Target, a DUF7668 domain-containing protein from Bacillota (possibly a single domain of it): MVYAEKGKEQESFIAFIEHALGILSAENYSSFLAQFDSSRLSEQDLILALRYLDETRPVLKVDNPVLVTNRYQEECLAPFSDGGGFYLDYDLTTNGVGNDLTIQVEFLKEGDGYRVILEDLHTL

Starting design, an 82-residue minibinder: MEELHEELRRRFPALDVELKISPVGQYIFNVFGPRQDAHLLASPERGRYQVVDETGEGKKRARLSEEEAIALHIRLLREIAQ

Computed backbone of the complex, before any changes:
């Protein structure tokens, strides 16, 4: 669950994701997944995504975005058209450089807060 | 989705339209051009569609209906192909 003041949803959702990515940057995969109310990715799927869908590649270490001083980020938070919540696309970096991975997250209205769903970790 | 991939390749034979599938079943249709990349991301089971347009000016993402996403992707592919 993520709780956000009306009008401050973006700040709250970005803070949540950056906190979770700090855990991922420490290679604590089960703890990272535990931050979400649900996940379409298993730990095995997450690790495969970090290998760029190639089991012969090493697991990529991602940056903690809070510690990156010159971060490139395209803003991709938007409401669902049905008013049921928001979706977020957050581009990842390694050693301060874009690594072509994107985390996709949904924030769905539930009671006084938002249910947080990890949708995918994809490359292009 | 494989039918869409075949249709895009038939319609744009000069482009290399790549199809990837993520571990969660998201279909990703990629074209990498000299000055523009175009991507269609589709999860038909969940009704989620997104188009990504990347140029030297930056990356733009749009979440759209299936019909709108395919139409926009085709328009971007025309731009890349010309």
């Amino acid at each position: 669950m993520v709780y956000a003041e009306k009008g401050k949803e973006q700040e709250s959702f970005i803070a949540f994701i950056e906190h979770a990515l700090g855990i991922l940057s420490a290679e604590n995969y089960s703890s990272f997944l535990a931050q979400f109310d649900s996940s379409r990715l298993s730990e095995q799927d997450l690790i495969l995504a970090l290998r760029y869908l190639d089991e012969t590649r090493p697991v990529l270490k991602v940056d903690n975005p809070v510690l990156v001083t010159n971060r490139y980020q395209e803003e991709c938070l938007a409401p669902f058209s049905d008013g049921g919540g928001f979706y977020l696309d957050y581009d990842l970096t390694t050693n301060g450089v874009g690594n072509d991975l994107t985390i996709q997250v949904e924030f769905l209205k539930e009671g006084d807060g938002y249910r947080v769903i990890l949708e995918d970790l994809h490359t292009l | 989705m494989e039918e869409l991939h075949e249709e895009l390749r038939r319609r744009f034979p000069a482009l290399d339209v790549e199809l990837k599938i993520s571990p969660v079943g998201q279909y990703i249709f990629n074209v990498f051009g000299p000055r523009q990349d175009a991507h269609l991301l589709a999860s038909p089971e969940r009704g989620r569609y997104q188009v990504v347009d990347e140029t030297g000016e930056g990356k733009k993402r749009a979440r759209l209906s299936e019909e709108e996403a395919i139409a926009l992707h085709i328009r971007l592919l025309r731009e890349i192909a010309q």

The site spans several strands of the target and the neighbouring helical and loop residues. Its strands carry many acidic side chains, including D89, D91, E106, E119 and D120, which the binder meets with basic and polar residues. Target Y87, L53 and the terminal L124 offer nonpolar surface. All structures and outcomes here are computed, and none comes from a binding measurement. Each trial makes one edit to the parent, the best design so far.

The first trial, R61Y, replaces a binder strand arginine that forms salt bridges with target D89 and D91 and a hydrogen bond to T102. The edit is expected to reduce affinity greatly and is discarded. Tyrosine finds no lasting contact, and binder K59 and R63 lose their salt bridges too. Removing a positive charge from this acidic patch probably unsettles the surrounding network.

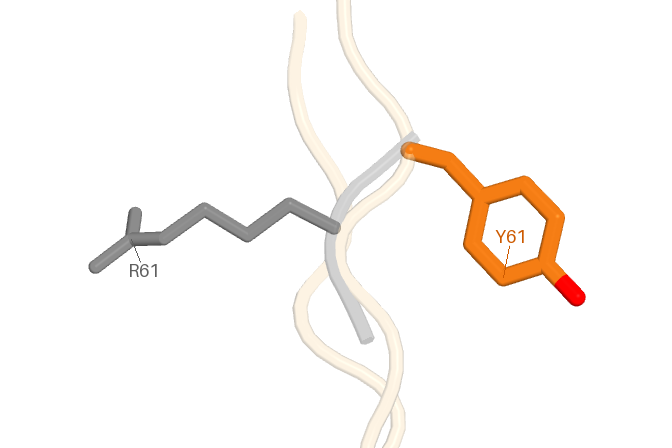
R61Y, with the old binder laid onto the new pose, the old side chain gray and the new one orange; target residues, blue in close-ups, are too distant to be drawn here. In every panel, a dashed line is a polar contact in that particular model; only those that persist from model to model count as bonds in the text.

R48Y changes a strand residue that lies against target F80 and pairs with E106. The variant is expected to be a weaker binder, so the parent stays. Tyrosine trades those contacts for a hydrogen bond to target Q104, while binder R61 loses its packing against target T102 and binder R63 its salt bridge to D89. The rigid ring may fit poorly here and disturb its neighbours.

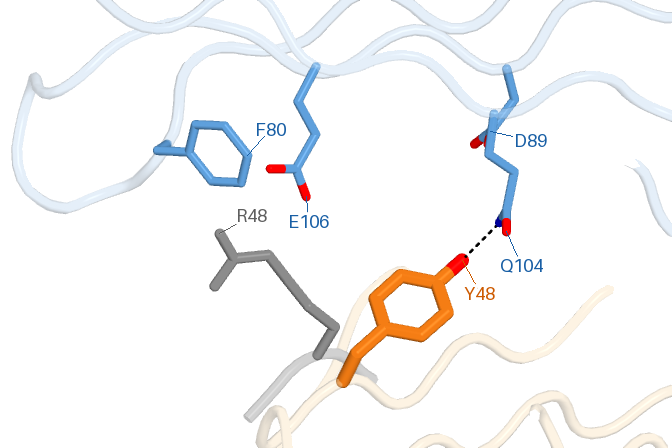
R48Y beside target F80, D89, Q104 and E106.

Binder F32 is one of several strand residues around target L124, and F32L makes it smaller. Affinity is expected to stay about the same, and the edit is not kept. Leucine has no consistent contact with the target, which suggests that the ring's contact contributes little.

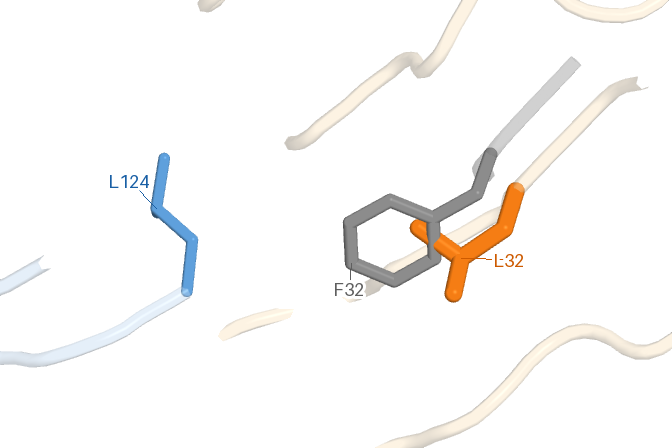
F32L and target L124.

R63Y alters a strand arginine that rests against target Y87 and forms a salt bridge with D89. This edit is expected to enhance affinity, and the variant becomes the parent. Tyrosine packs against both residues and hydrogen-bonds to D89. Elsewhere, binder R48 shifts from target F80 to Y87, binder K20 gains packing against L124, and binder R61 loses touch with T102. The ring probably covers this surface more closely, while its hydroxyl still gives the aspartate a polar partner.

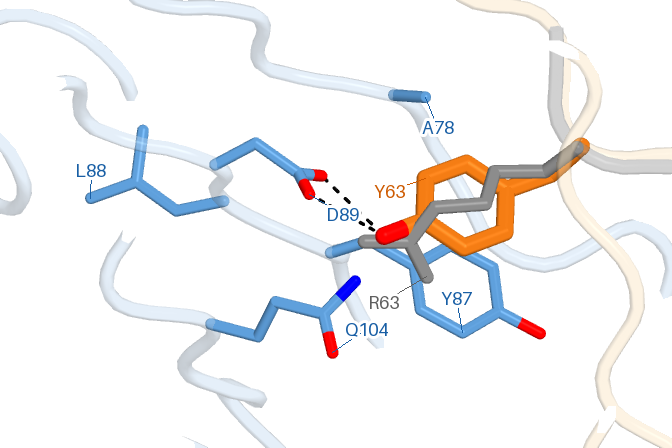
R63Y with target A78, Y87, L88, D89 and Q104.

In the new parent, binder R48 touches target Y87 and still pairs with E106. R48I is expected to leave affinity essentially unchanged and is not adopted. Isoleucine keeps the Y87 contact without the salt bridge, and binder R61 regains its hydrogen bond to target T102. The charge at position 48 thus appears dispensable in this parent.

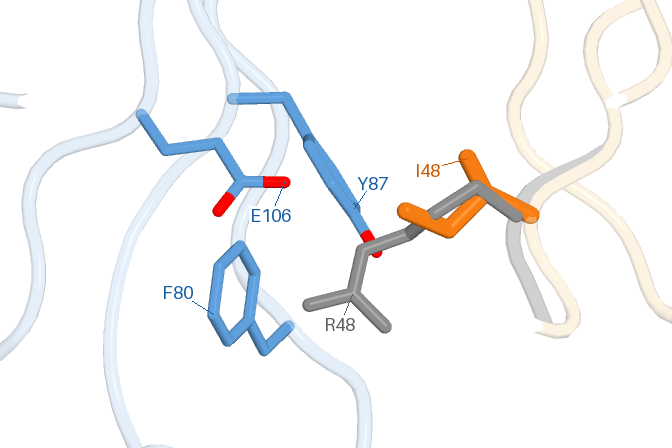
R48I near target F80, Y87 and E106.

Q50H replaces a strand glutamine that hydrogen-bonds to target D89. Little change in affinity is expected, and glutamine stays. Histidine makes the same hydrogen bond, so it seems to be an adequate substitute of similar reach.

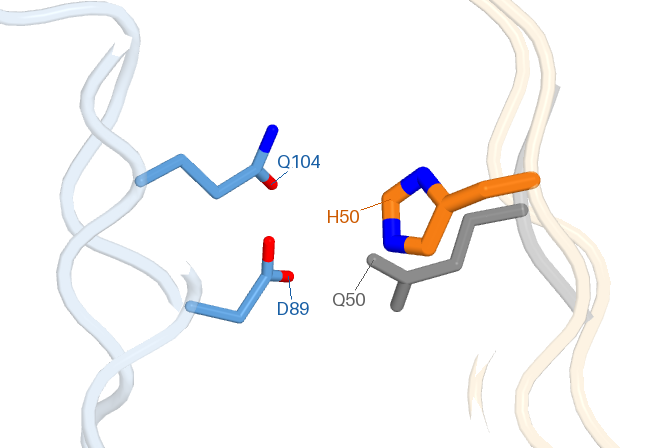
Q50H with target D89 and Q104.

Q50Y puts tyrosine in place of the same partner of target D89. The result is expected to be a weaker binder and is set aside. Y50 hydrogen-bonds to D89 and packs against it and Q104, but binder Y63 loses its own hydrogen bond to D89 as it makes new contacts with target F80 and Y87. The two tyrosines may compete for room around one aspartate, so that added contacts cost a more useful one.

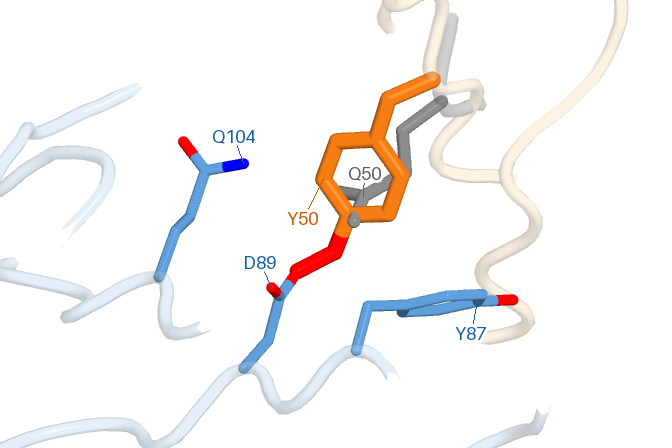
Q50Y among target Y87, D89 and Q104.

Binder H39 lies on a strand, against target L124. Changing it to phenylalanine, H39F, is expected to reduce affinity, and the parent is retained. F39 still touches L124 and binder V52 joins it, but binder K20, N30 and F32 all stop packing there. The larger, nonpolar ring may displace the leucine from the group that held it.

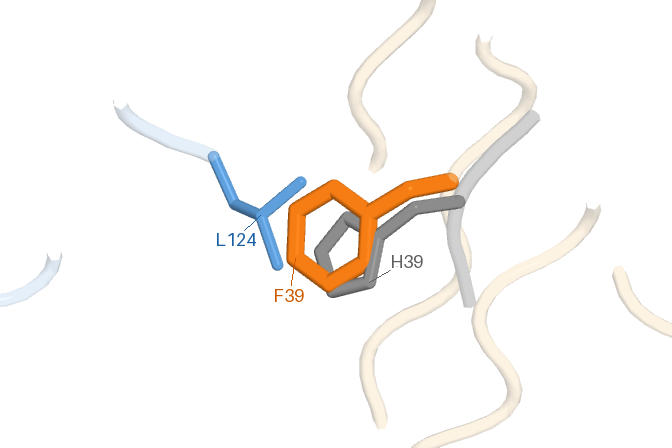
H39F next to target L124.

R61H returns to the arginine that bridges target D89 and D91 and, in this parent, also touches C76. A much weaker binder is expected, so the edit is dropped. Histidine only grazes target Y87. Being shorter and mostly uncharged, it probably cannot engage the two aspartates as arginine does.

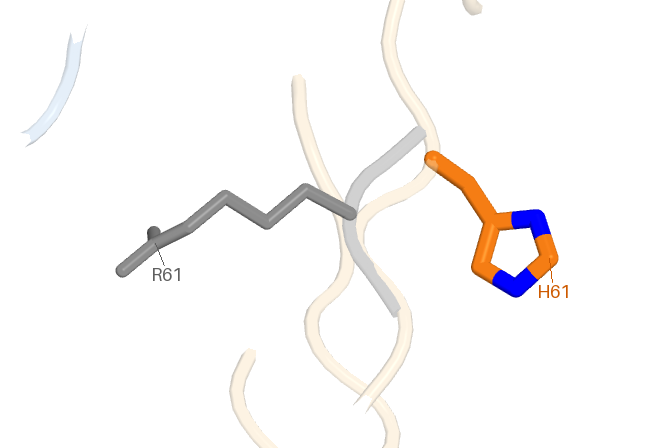
R61H, with the old binder laid onto the new pose and no target residue near enough to be drawn.

P23L edits a binder loop, where proline in the parent contacts target L41, A49 and L53. It is expected to enhance affinity and is carried forward alongside R63Y. Leucine lies against target D45, L48 and A49 on a helix and against nearby L53, although binder L41 loses its contact with target H122. The longer nonpolar side chain probably fills this patch better than the compact proline ring.

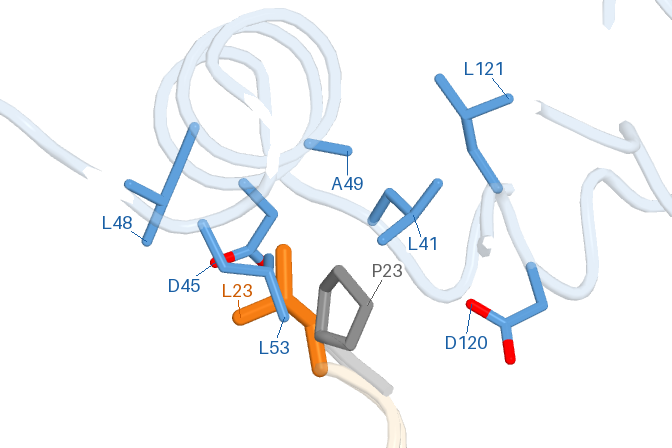
P23L with target L41, D45, L48, A49, L53, D120 and L121.

R61T places a small polar residue where arginine still pairs with target D89 and D91. This is expected to reduce affinity, and arginine stays. Threonine touches only target C76. New hydrogen bonds from binder K20 to the target T123 backbone and from binder Q50 to target Q104 apparently do not make up for the salt bridges, which tyrosine and histidine also lose.

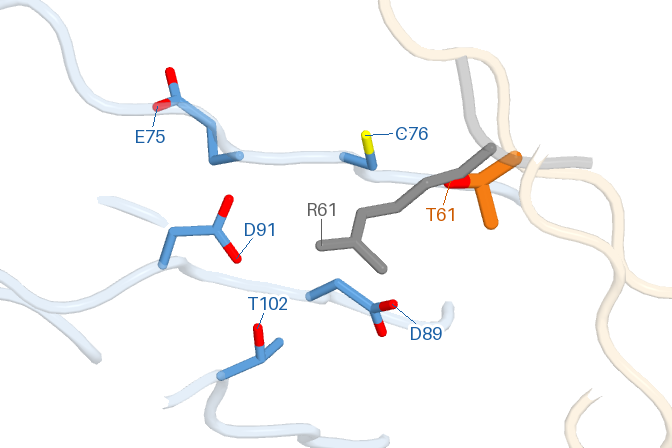
R61T near target E75, C76, D89, D91 and T102.

K59H changes a loop lysine that forms a salt bridge with target D91. The variant is expected to be a weaker binder and is not retained. Histidine hydrogen-bonds to D91, and binder F32 loses contact with target L124. A neutral hydrogen bond is probably a poor exchange for a charge pair on such an acidic surface.

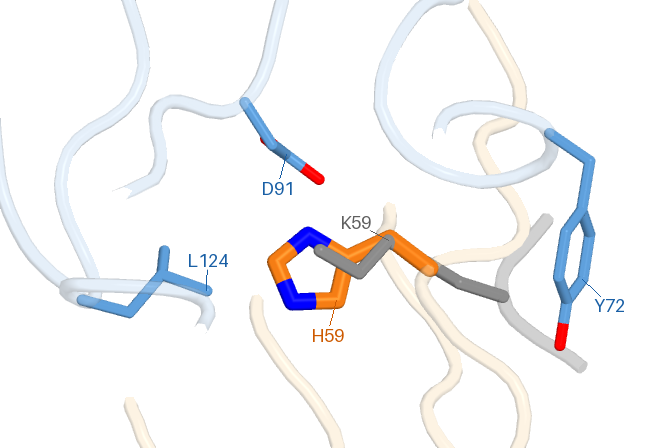
K59H beside target Y72, D91 and L124.

The adjacent binder residue, K60, has no persistent contact with the target. With K60R, affinity is expected to remain much as it is, and the parent stands. Arginine finds no partner either, so the edit probably just preserves a charge outside the interface.

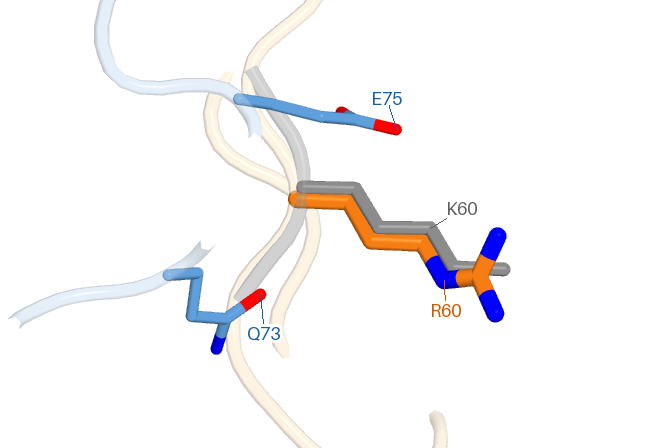
K60R with target Q73 and E75.

A71S adds a hydroxyl to a binder helix residue that makes no regular contact with the target. No appreciable effect on affinity is expected, and alanine is kept. Serine also stays clear of the target, which likely explains the indifference.

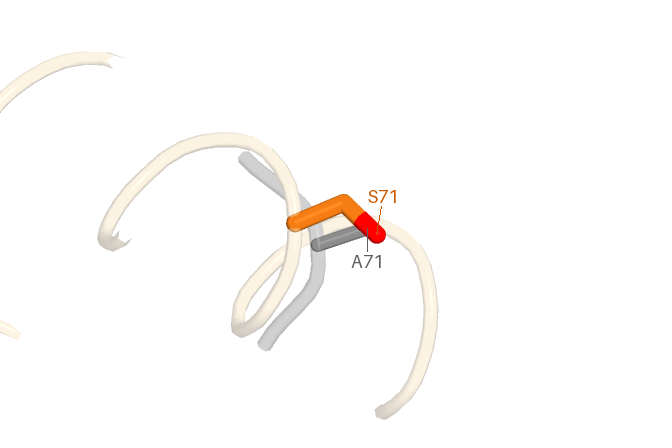
A71S, with no target residue close enough to be drawn.

Y63E replaces the tyrosine that now covers target A78, Y87 and D89 and hydrogen-bonds to D89. The edit is expected to reduce affinity sharply and is discarded. Glutamate touches target F80 and Y87, with a backbone hydrogen bond to the latter, but loses A78 and D89. Repulsion from D89 probably compounds the loss of the ring, since both arginine and tyrosine can donate a hydrogen bond to that aspartate and a charged glutamate side chain cannot.

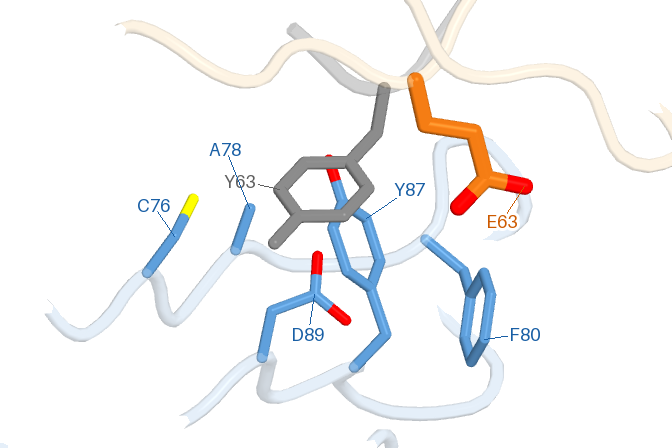
Y63E among target C76, A78, F80, Y87 and D89.

K59E reverses the charge of the lysine paired with target D91. It is expected to give a weaker binder, so lysine remains. Glutamate sits close to the negative charges of target E74 and D91. Binder R61 also loses its bridge to D91, and binder I28 and F32 lose contact with target L124. Together with K59H, this suggests that position 59 needs a positive charge.

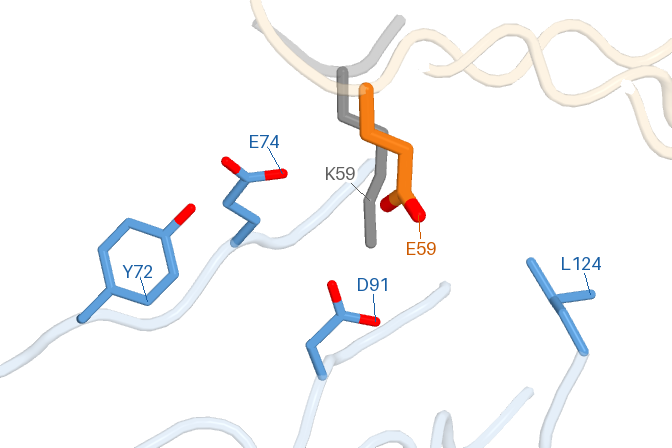
K59E with target Y72, E74, D91 and L124.

R48M substitutes methionine for the arginine that here contacts target F80 and Y87 and pairs with E106. Expected affinity is about equal to the parent's, and the edit is not taken up. Methionine keeps only the Y87 contact, while binder K20 and R61 gain hydrogen bonds to the target. As with isoleucine, a nonaromatic side chain against Y87 seems sufficient.

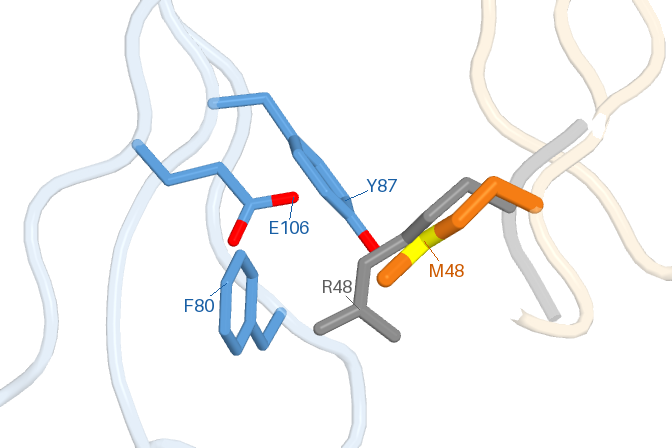
R48M beside target F80, Y87 and E106.

The best design overall carries R63Y and P23L. Its interface is modelled with confidence, and it is expected to be a much stronger binder than the starting design.

Final design: MEELHEELRRRFPALDVELKISLVGQYIFNVFGPRQDAHLLASPERGRYQVVDETGEGKKRAYLSEEEAIALHIRLLREIAQ

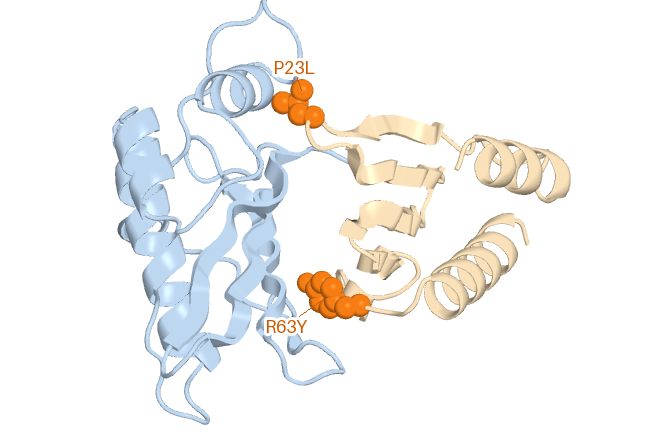
The whole final complex, with the target pale blue, the binder pale orange and the side chains changed by P23L and R63Y as orange spheres.

The predictions favor a binder that brings positive charge to target D89 and D91, through arginine at position 61 and lysine at 59. Every replacement tried at these positions is expected to reduce affinity. At binder position 63 they favor tyrosine, which combines packing against target A78 and Y87 with a hydrogen bond to D89. At position 23 they favor leucine, which reaches the nonpolar patch of target L48, A49 and L53.

Other binder positions allow more choice. Position 50 accepts glutamine or histidine as a partner for target D89, position 48 accepts arginine, isoleucine or methionine, and position 32 accepts phenylalanine or leucine. Binder S22 and Q26 hydrogen-bond to target D120 in both the starting and final designs, but no trial tests their importance.

The predictions argue against acidic residues at binder positions 59 and 63, and against adding aromatic bulk indiscriminately. Tyrosine at 50, phenylalanine at 39 and tyrosine at 48 (tried only in the starting design) each touch the target, yet each costs neighbouring residues some of their contacts and is expected to give a weaker binder.